# Antibody variants against the staphylococcal protein SA1788

The target is the SA1788 family PVL leukocidin-associated protein from Staphylococcus.

Target sequence: MTSKNKKRKYEKISQFESECLEKNGITKRLFYERVTRGWSREDAMTKPTKKRTSKSEEEKKLMTVNGIDDKTFRQRVYRKMDRKEAATRPKRRYNYKKD

Starting antibody Fv, numbered sequentially along each chain: VH: QVQLVQSGAEVKKPGASVKVSCKASGYTFTKYEINWVRQATGQGLEWMGWMNLNNIKTGYAQKFQGRVTMTRNTSISTAYMELSSLRSEDTAVYYCARSPGYESDGDDPAMDVWGQGTTVTVSS VL: QSVLTQPPSVSAAPGQKVTISCSGSSSNIAGFDVYWYQQLPGTAPKLLIYSDDERPSGIPDRFSGSKSGTSATLGITGLQTGDEADYYCGTIDDSLDMEQVFGGGTKLTVL

Predicted complex (target, then binder):
Amino acid sequence: MTSKNKKRKYEKISQFESECLEKNGITKRLFYERVTRGWSREDAMTKPTKKRTSKSEEEKKLMTVNGIDDKTFRQRVYRKMDRKEAATRPKRRYNYKKD
Amino acid sequence: QVQLVQSGAEVKKPGASVKVSCKASGYTFTKYEINWVRQATGQGLEWMGWMNLNNIKTGYAQKFQGRVTMTRNTSISTAYMELSSLRSEDTAVYYCARSPGYESDGDDPAMDVWGQGTTVTVSS
Amino acid sequence: QSVLTQPPSVSAAPGQKVTISCSGSSSNIAGFDVYWYQQLPGTAPKLLIYSDDERPSGIPDRFSGSKSGTSATLGITGLQTGDEADYYCGTIDDSLDMEQVFGGGTKLTVL
């Protein structure tokens, strides 16, 4: 038994579930993470995922020039910042030392 | 001083809704996000979602999508969280907590100021 | 059933040192800042560590954070009875569409 198999929540994916995941565009990784969080298996294999819009070549260029990594860009877009701003705004650390 | 003050305890029946308020003082309300985090008795913390208080955009945790609604009233610096179709497992303390919005000085998601919590009891 | 695993409890005597682990994955701890919260009994959580290892104002330097790979650690030296609390790690999880997640919490007892 590999350590990967030991870490899966719990019951393996059935043939029916596998077909449902593929039909709904849900990865096995997301399914297991949802089940780990306490979702029913039905919800885990059927509830839609958020769609991410692919980065354009212009956006990739802007990110490189401005030092914006992919995870920062995706977090900014998730927080609904304008995409051009998300690719260009300098990354700053919030000063939690303010009184 | 910077603080968040929440509305009082609520007792609800299954199937009802609850709306918790969170009044901010001591800082520029609309420069921050408000997060809502709940904690059942003897359990851990569970993030429910956030709201940008300037542009009213929200992001809800998928577990609560469809049952949670976050709103605000800038004239009284107050954020609200409403949870519908209550079940007994929704019995918890509900916290509001601010984090920097991208209109402030950072991108950090850490929550530095928390409300005192609002106990919501859902009993049959 | 958190995606971040913490020991349920740790204990040590006053003046001693303790560490609290937070074990995650490449979709969370490895790629995103880790933060730690202290929750004293009957109170709201309080931010203790941000950006993996930074302290906000008012947090003494006997509290420290570190991260290596998919694991993060909170260190507390010079333990005091007032440190008796629950401690939570938190981060962003890419596999959950950038939702914030918390560890299950660790109860620290100071004997």

All structures and binding effects described here are computed predictions, not measurements.

## Round 1: heavy T58E

Heavy Thr58, in CDR-H2, becomes glutamate. The starting design, which serves as the template, has no reliably modelled position on the target, so the threonine's contacts are unknown. The variant ranks about the same and is not kept. Its placement is also uncertain, leaving no contacts to interpret.

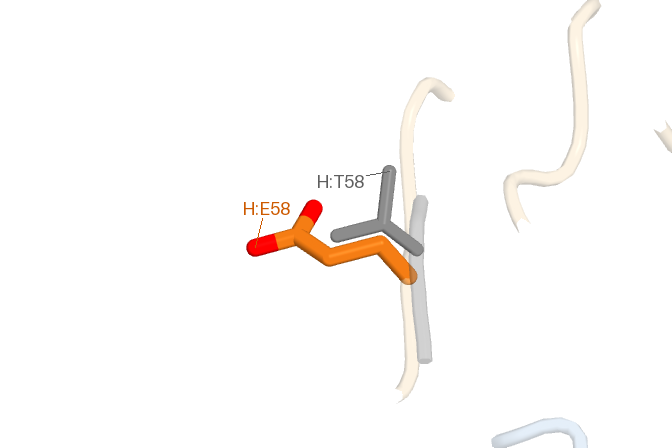
Heavy T58E, with the old side chain gray and the new one orange; target residues, blue in close-ups, are too distant to appear here. Throughout, dashed lines are the polar contacts of just the one model drawn; the description keeps to bonds found in a majority of the models.

## Round 2: heavy K57Q

Glutamine removes the positive charge of neighbouring heavy Lys57, whose partners are likewise unknown. Predicted binding is essentially unchanged, and the template stays. The model still offers no dependable view of the complex.

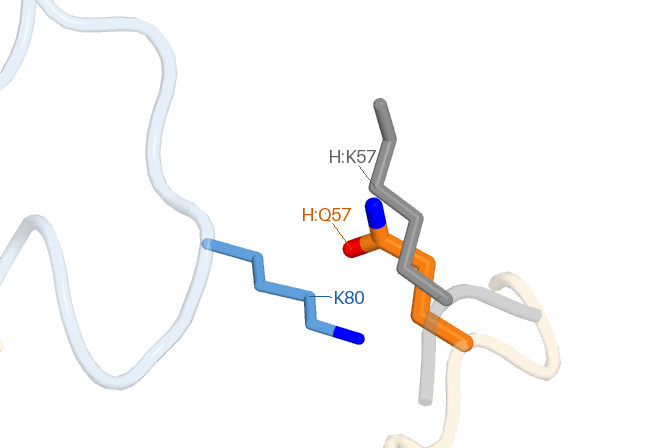
Heavy K57Q beside target Lys80.

## Round 3: heavy K57Q/T58W

The same glutamine now comes with a bulky tryptophan in place of heavy Thr58, again with no known contacts to start from. The pair underperforms in silico and is dropped. Since K57Q alone is neutral, suspicion falls on the tryptophan or the combination, but there is no trustworthy structure to explain why.

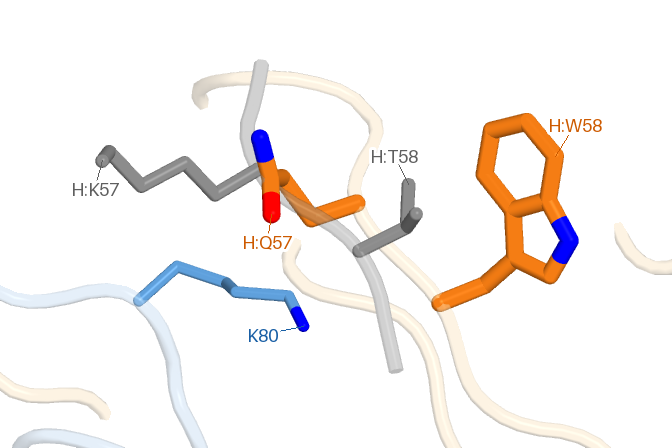
Heavy K57Q/T58W beside target Lys80.

## Round 4: heavy P109I

Isoleucine replaces heavy Pro109, a CDR-H3 residue whose contacts cannot be assigned. This variant ranks better and becomes the template.

The complex can now be interpreted, and the isoleucine only grazes target Gln75, Arg79 and Tyr96. With so little contact, the benefit may come from removing proline, whose ring restricts the backbone and leaves it no amide hydrogen to donate.

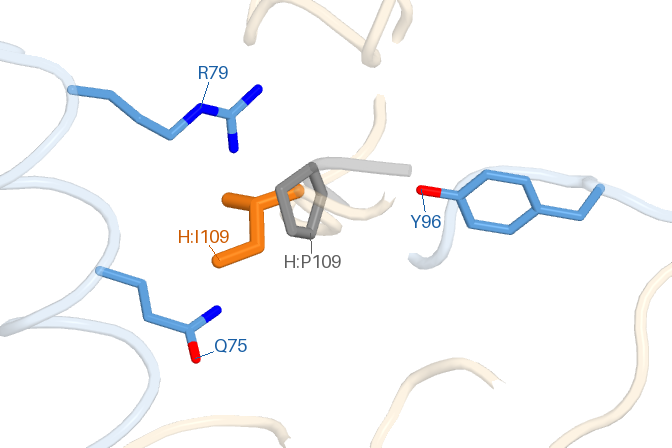
Heavy P109I with target Gln75, Arg79 and Tyr96.

## Round 5: light L96G

Light Leu96 in CDR-L3, which has no consistent contact with the target, becomes glycine. Predicted binding is stronger, and the replacement is carried forward.

The glycine brushes target Arg34, Arg37, Trp39 and Lys50. Elsewhere, the backbone of heavy Asp108 gains a hydrogen bond to target Arg79, and heavy Ile109 settles against target Tyr78, although light Lys46 approaches the similarly charged target Lys98. A smaller, more flexible residue may let the whole antibody seat differently.

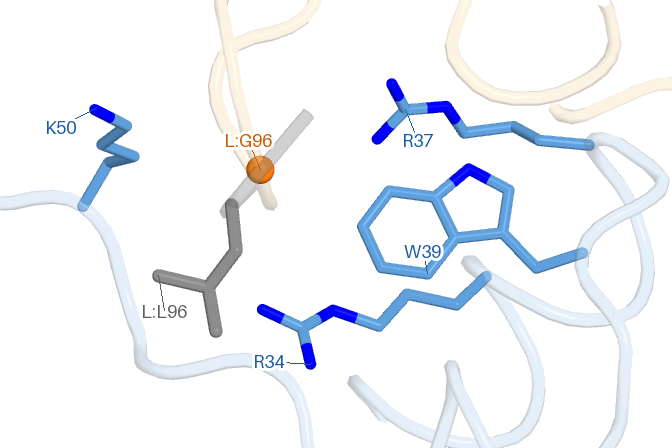
Light L96G with target Arg34, Arg37, Trp39 and Lys50, the old binder superimposed on the new pose.

## Round 6: light S57Q

Glutamine replaces light Ser57 in CDR-L2, which forms backbone-to-backbone hydrogen bonds with target Tyr96 and Lys98 and rests against target Lys97. The change is predicted to be tolerated, without gain, so the template stands. These contacts all persist, as expected where main-chain atoms do most of the work.

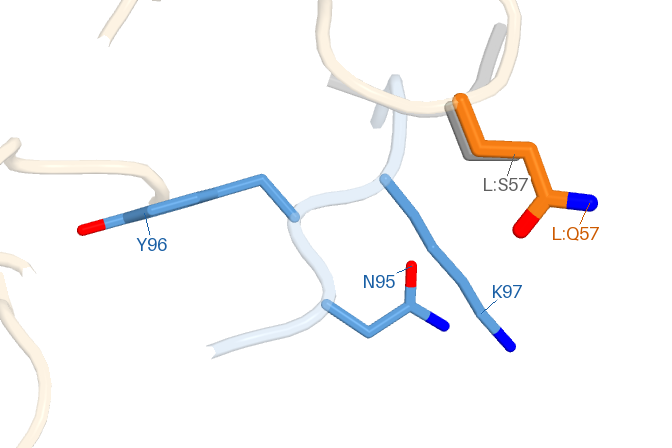
Light S57Q with target Asn95, Tyr96 and Lys97.

## Round 7: light Y50W/E54D

Light Tyr50, a framework residue lying against target Tyr96, becomes tryptophan. Light Glu54 in CDR-L2, just within reach of target Arg93, shortens to aspartate. The variant ranks worse and is set aside.

The tryptophan contacts target Arg93 and Tyr96, and the aspartate forms a salt bridge with that arginine. However, light Pro56 loses its packing against target Tyr96 and Lys97. That loss may outweigh the gains, though neither replacement can be singled out.

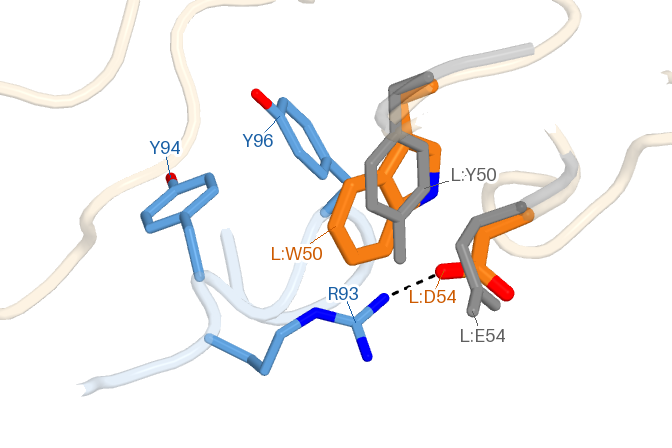
Light Y50W/E54D with target Arg93, Tyr94 and Tyr96.

## Round 8: heavy P100E

Heavy Pro100 in CDR-H3 sits against target Tyr94 and Tyr96 while its backbone hydrogen-bonds to target Arg79. Replacing it with glutamate is predicted to be severely damaging, and proline stays.

Glutamate keeps the backbone bond and adds a salt bridge to target Arg92, but packs against neither tyrosine. Heavy Tyr32 and Arg98 also lose their hydrogen bonds to target Tyr94. A charge pair seems a poor substitute for a compact nonpolar ring beside these aromatics.

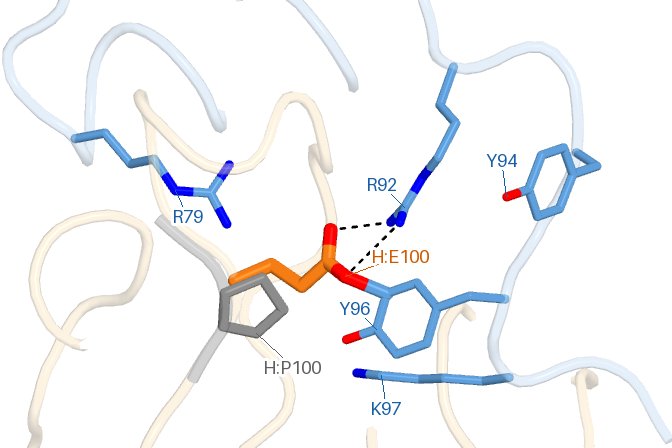
Heavy P100E with target Arg79, Arg92, Tyr94, Tyr96 and Lys97.

## Round 9: heavy D105L/D108G

In CDR-H3, leucine replaces heavy Asp105, which only skims target Arg92 and Arg93. Glycine replaces heavy Asp108, which forms a salt bridge with target Arg93, hydrogen-bonds to Arg79 and Tyr94, and lies against Tyr94 and Tyr96. The pair outperforms the template in silico, and both replacements are adopted.

The leucine packs against target Tyr94, while the glycine keeps only the backbone bond to Arg79. Heavy Asp107, Ile109 and Asp112 gain hydrogen bonds to target Arg79, Tyr96 and Tyr94 respectively, as heavy Arg98 and Tyr102 lose theirs to target Tyr94 and Arg89. Nonpolar packing and backbone freedom may together improve the loop's fit, but their contributions cannot be separated.

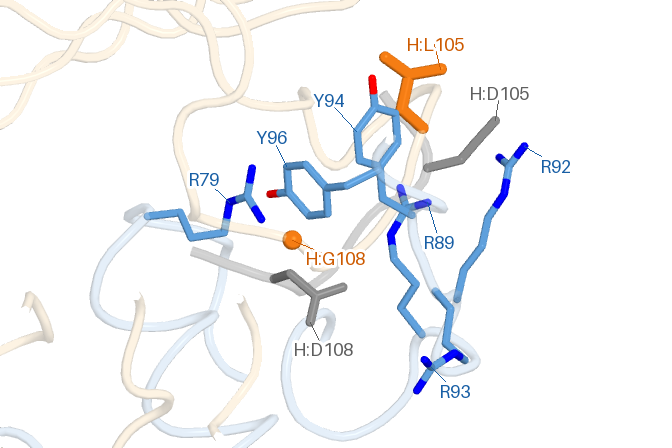
Heavy D105L/D108G with target Arg79, Arg89, Arg92, Arg93, Tyr94 and Tyr96.

## Round 10: light S57E

Light Ser57, still paired with the backbone of target Tyr96 and Lys98, becomes glutamate. The ranking hardly moves, and serine is retained. The bonds survive and the glutamate leans on target Lys97, again suggesting that the side chain matters little here, even next to lysines.

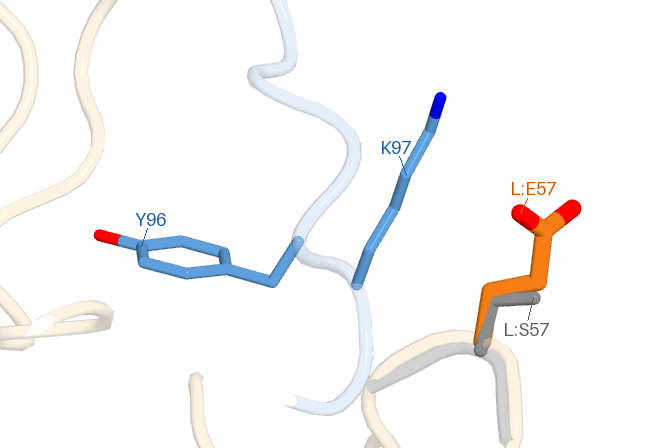
Light S57E with target Tyr96 and Lys97.

## Round 11: heavy G106V / light Y35H

Valine replaces heavy Gly106, whose CDR-H3 backbone hydrogen-bonds to target Arg79. Histidine replaces light Tyr35, a CDR-L1 residue in faint contact with target Gln75. Predicted binding is weaker, so neither is kept.

The valine retains the bond and meets target Arg93 and Tyr94, while the histidine has no lasting contact. Heavy Leu105 and Tyr102 lose their packing against target Tyr94 and Arg79 respectively. Valine may crowd the loop, but the histidine could also contribute.

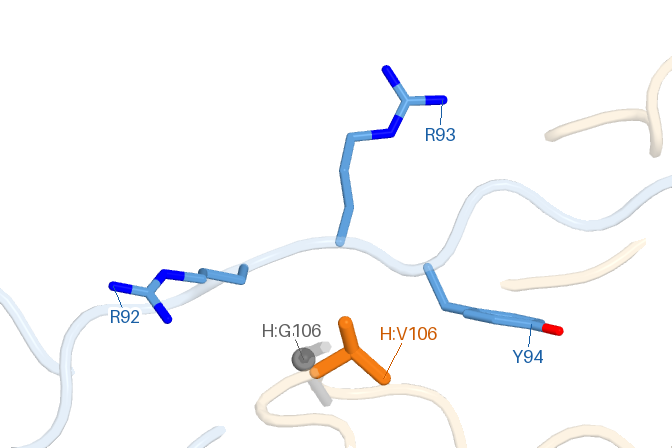
Heavy G106V with target Arg92, Arg93 and Tyr94.

## Round 12: heavy A110I / light S26D

Heavy Ala110 in CDR-H3, which touches target Tyr96 and bonds to it through its own backbone, becomes isoleucine. Light Ser26 in CDR-L1, with no regular target partner, becomes aspartate. This combination ranks far worse and is discarded.

The isoleucine still touches target Tyr96 but loses the hydrogen bond, and heavy Tyr32 and Asp107 also give up bonds to the target. The new aspartate finds no partner. Excess bulk at heavy position 110 is the likelier cause, although it is not tested alone.

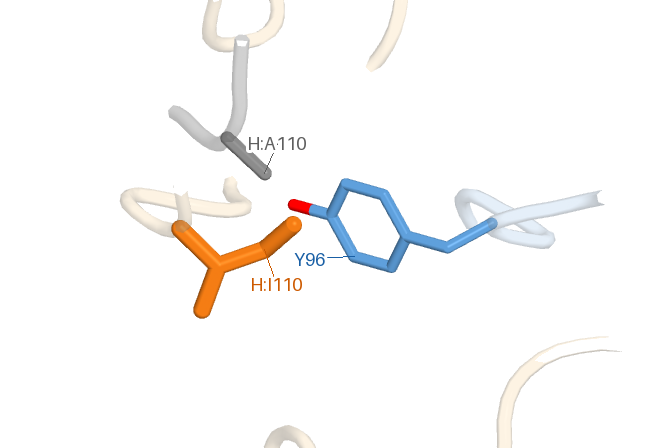
Heavy A110I beside target Tyr96.

## Round 13: heavy P100D

Aspartate replaces heavy Pro100, which contacts target Arg79, Tyr94 and Tyr96. The variant underperforms by a wide margin in silico, leaving the template unchanged.

The bond to target Arg79 and the packing against Tyr94 remain, but contact with Tyr96 disappears, and heavy Tyr102 and Leu105 lose packing too. Both acids thus forfeit target Tyr96, which suggests that proline supplies a nonpolar surface and a loop shape that they cannot.

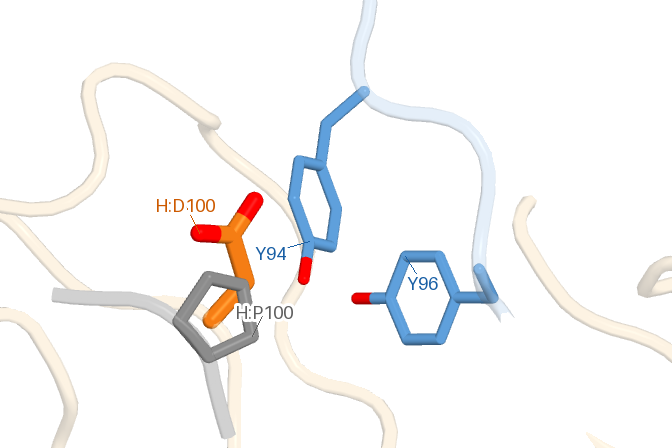
Heavy P100D with target Tyr94 and Tyr96, the old binder superimposed on the new pose.

## Round 14: light M98I

Light Met98 in CDR-L3 lies against target Arg74, Val77 and Tyr78. Isoleucine in its place is predicted to be tolerated, with no advantage, and is not adopted. It keeps only the Tyr78 contact, so the others may be dispensable, or offset by new backbone bonds from CDR-H3 to target Arg89.

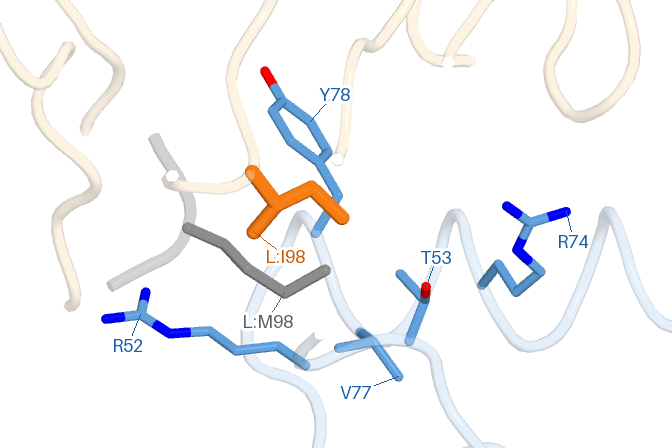
Light M98I with target Arg52, Thr53, Arg74, Val77 and Tyr78.

## Round 15: light M98P

Proline replaces the same methionine against target Arg74, Val77 and Tyr78. Predicted binding stays level, and the template keeps methionine. Proline also touches only Tyr78, suggesting that a modest nonpolar contact with this ring is enough.

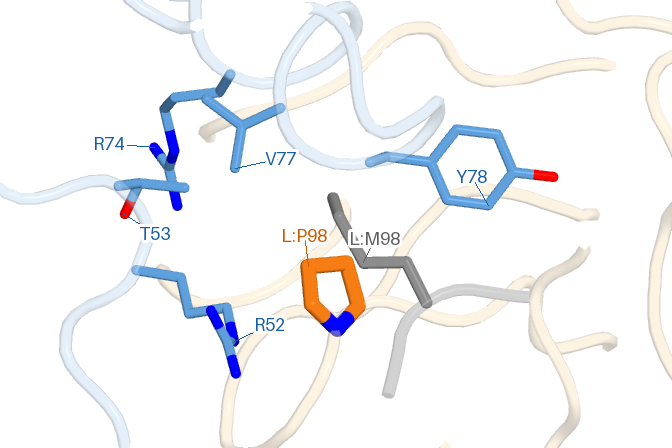
Light M98P with target Arg52, Thr53, Arg74, Val77 and Tyr78.

## Round 16: heavy I109D

Heavy Ile109, now packed against target Gln75 and Tyr78 with a backbone bond to Tyr96, becomes aspartate. The replacement is predicted to be damaging and is left out.

Aspartate keeps the contacts with both target tyrosines and forms a salt bridge with Arg79. However, packing against target Gln75 is lost, as is the backbone bond from heavy Asp107 to target Arg79. The salt bridge probably fails to repay these losses and the cost of drawing a charge out of water.

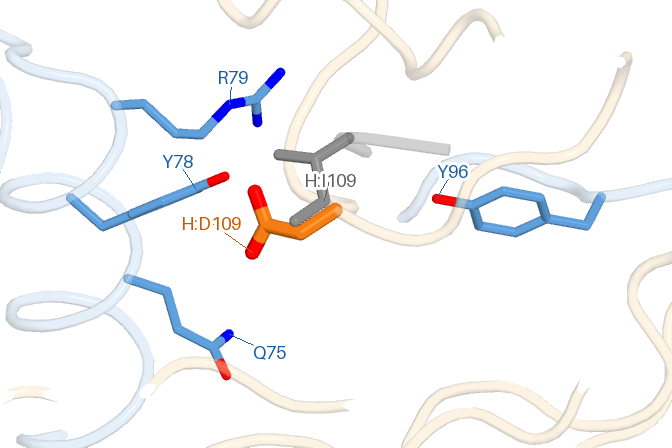
Heavy I109D with target Gln75, Tyr78, Arg79 and Tyr96.

## Round 17: heavy G108Y/A110I

Tyrosine replaces heavy Gly108, which bonds to target Arg79, and isoleucine replaces heavy Ala110, which bonds to and touches target Tyr96. Predicted binding is much weaker, and the template holds.

The tyrosine keeps the backbone bond and reaches target Arg93 and Tyr94. The isoleucine trades target Tyr96 for Tyr94, and heavy Pro100 also loses target Tyr96. Both variants containing A110I lose the backbone bond at that position, which points to crowding there, though a share for the new tyrosine cannot be excluded.

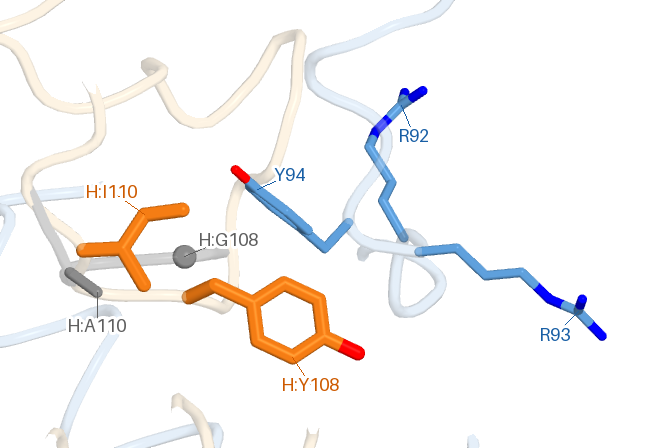
Heavy G108Y/A110I with target Arg92, Arg93 and Tyr94, the old binder superimposed on the new pose.

## Round 18: heavy Y102H

Heavy Tyr102 in CDR-H3, resting against target Arg79 and Met81, becomes histidine. The variant ranks worse and is not retained. Histidine makes no stable target contact, probably because its smaller, more polar ring covers those long side chains poorly.

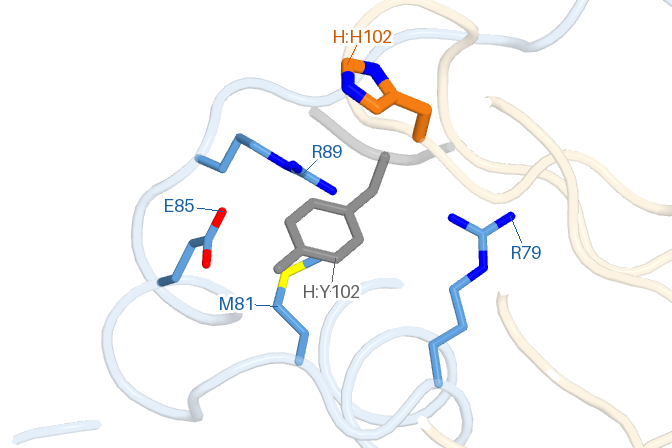
Heavy Y102H with target Arg79, Met81, Glu85 and Arg89.

## The resulting design

The best design carries heavy D105L/D108G/P109I and light L96G. It ranks far better than the start and has a confidently predicted interface.

Final sequence: VH: QVQLVQSGAEVKKPGASVKVSCKASGYTFTKYEINWVRQATGQGLEWMGWMNLNNIKTGYAQKFQGRVTMTRNTSISTAYMELSSLRSEDTAVYYCARSPGYESLGDGIAMDVWGQGTTVTVSS VL: QSVLTQPPSVSAAPGQKVTISCSGSSSNIAGFDVYWYQQLPGTAPKLLIYSDDERPSGIPDRFSGSKSGTSATLGITGLQTGDEADYYCGTIDDSGDMEQVFGGGTKLTVL

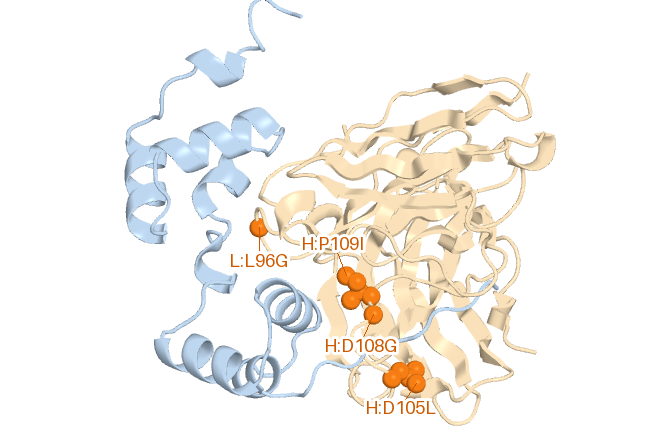
The whole final complex, with the target pale blue, the binder pale orange and side chains that differ from the start as orange spheres.

## What the predictions favor

The modelled interface centres on the target's helical Gln75, Tyr78 and Arg79 and its loop from Arg92 to Lys98, both engaged by CDR-H3. In the heavy chain, the predictions favor proline at 100 against target Tyr94 and Tyr96, a large aromatic at 102 and a nonpolar side chain at 109. Heavy Leu105 and the small Gly106, Gly108 and Ala110 are also favored, although that evidence comes from paired replacements.

In the light chain, glycine is preferred to leucine at 96, and Tyr50 with Glu54 to the tryptophan and aspartate pair. Light position 57 works through its backbone and accepts different polar residues, while light position 98 accepts several nonpolar ones against target Tyr78.

Acidic residues have a place on this basic target: heavy Glu33 and Asp107 pair with target Arg79 and Arg76, and light Asp33 and Asp52 with target Lys71. Yet a new salt bridge does not ensure stronger predicted binding. The predictions argue against acids at heavy positions 100 and 109, and against added bulk where the CDR-H3 backbone lies close to the target.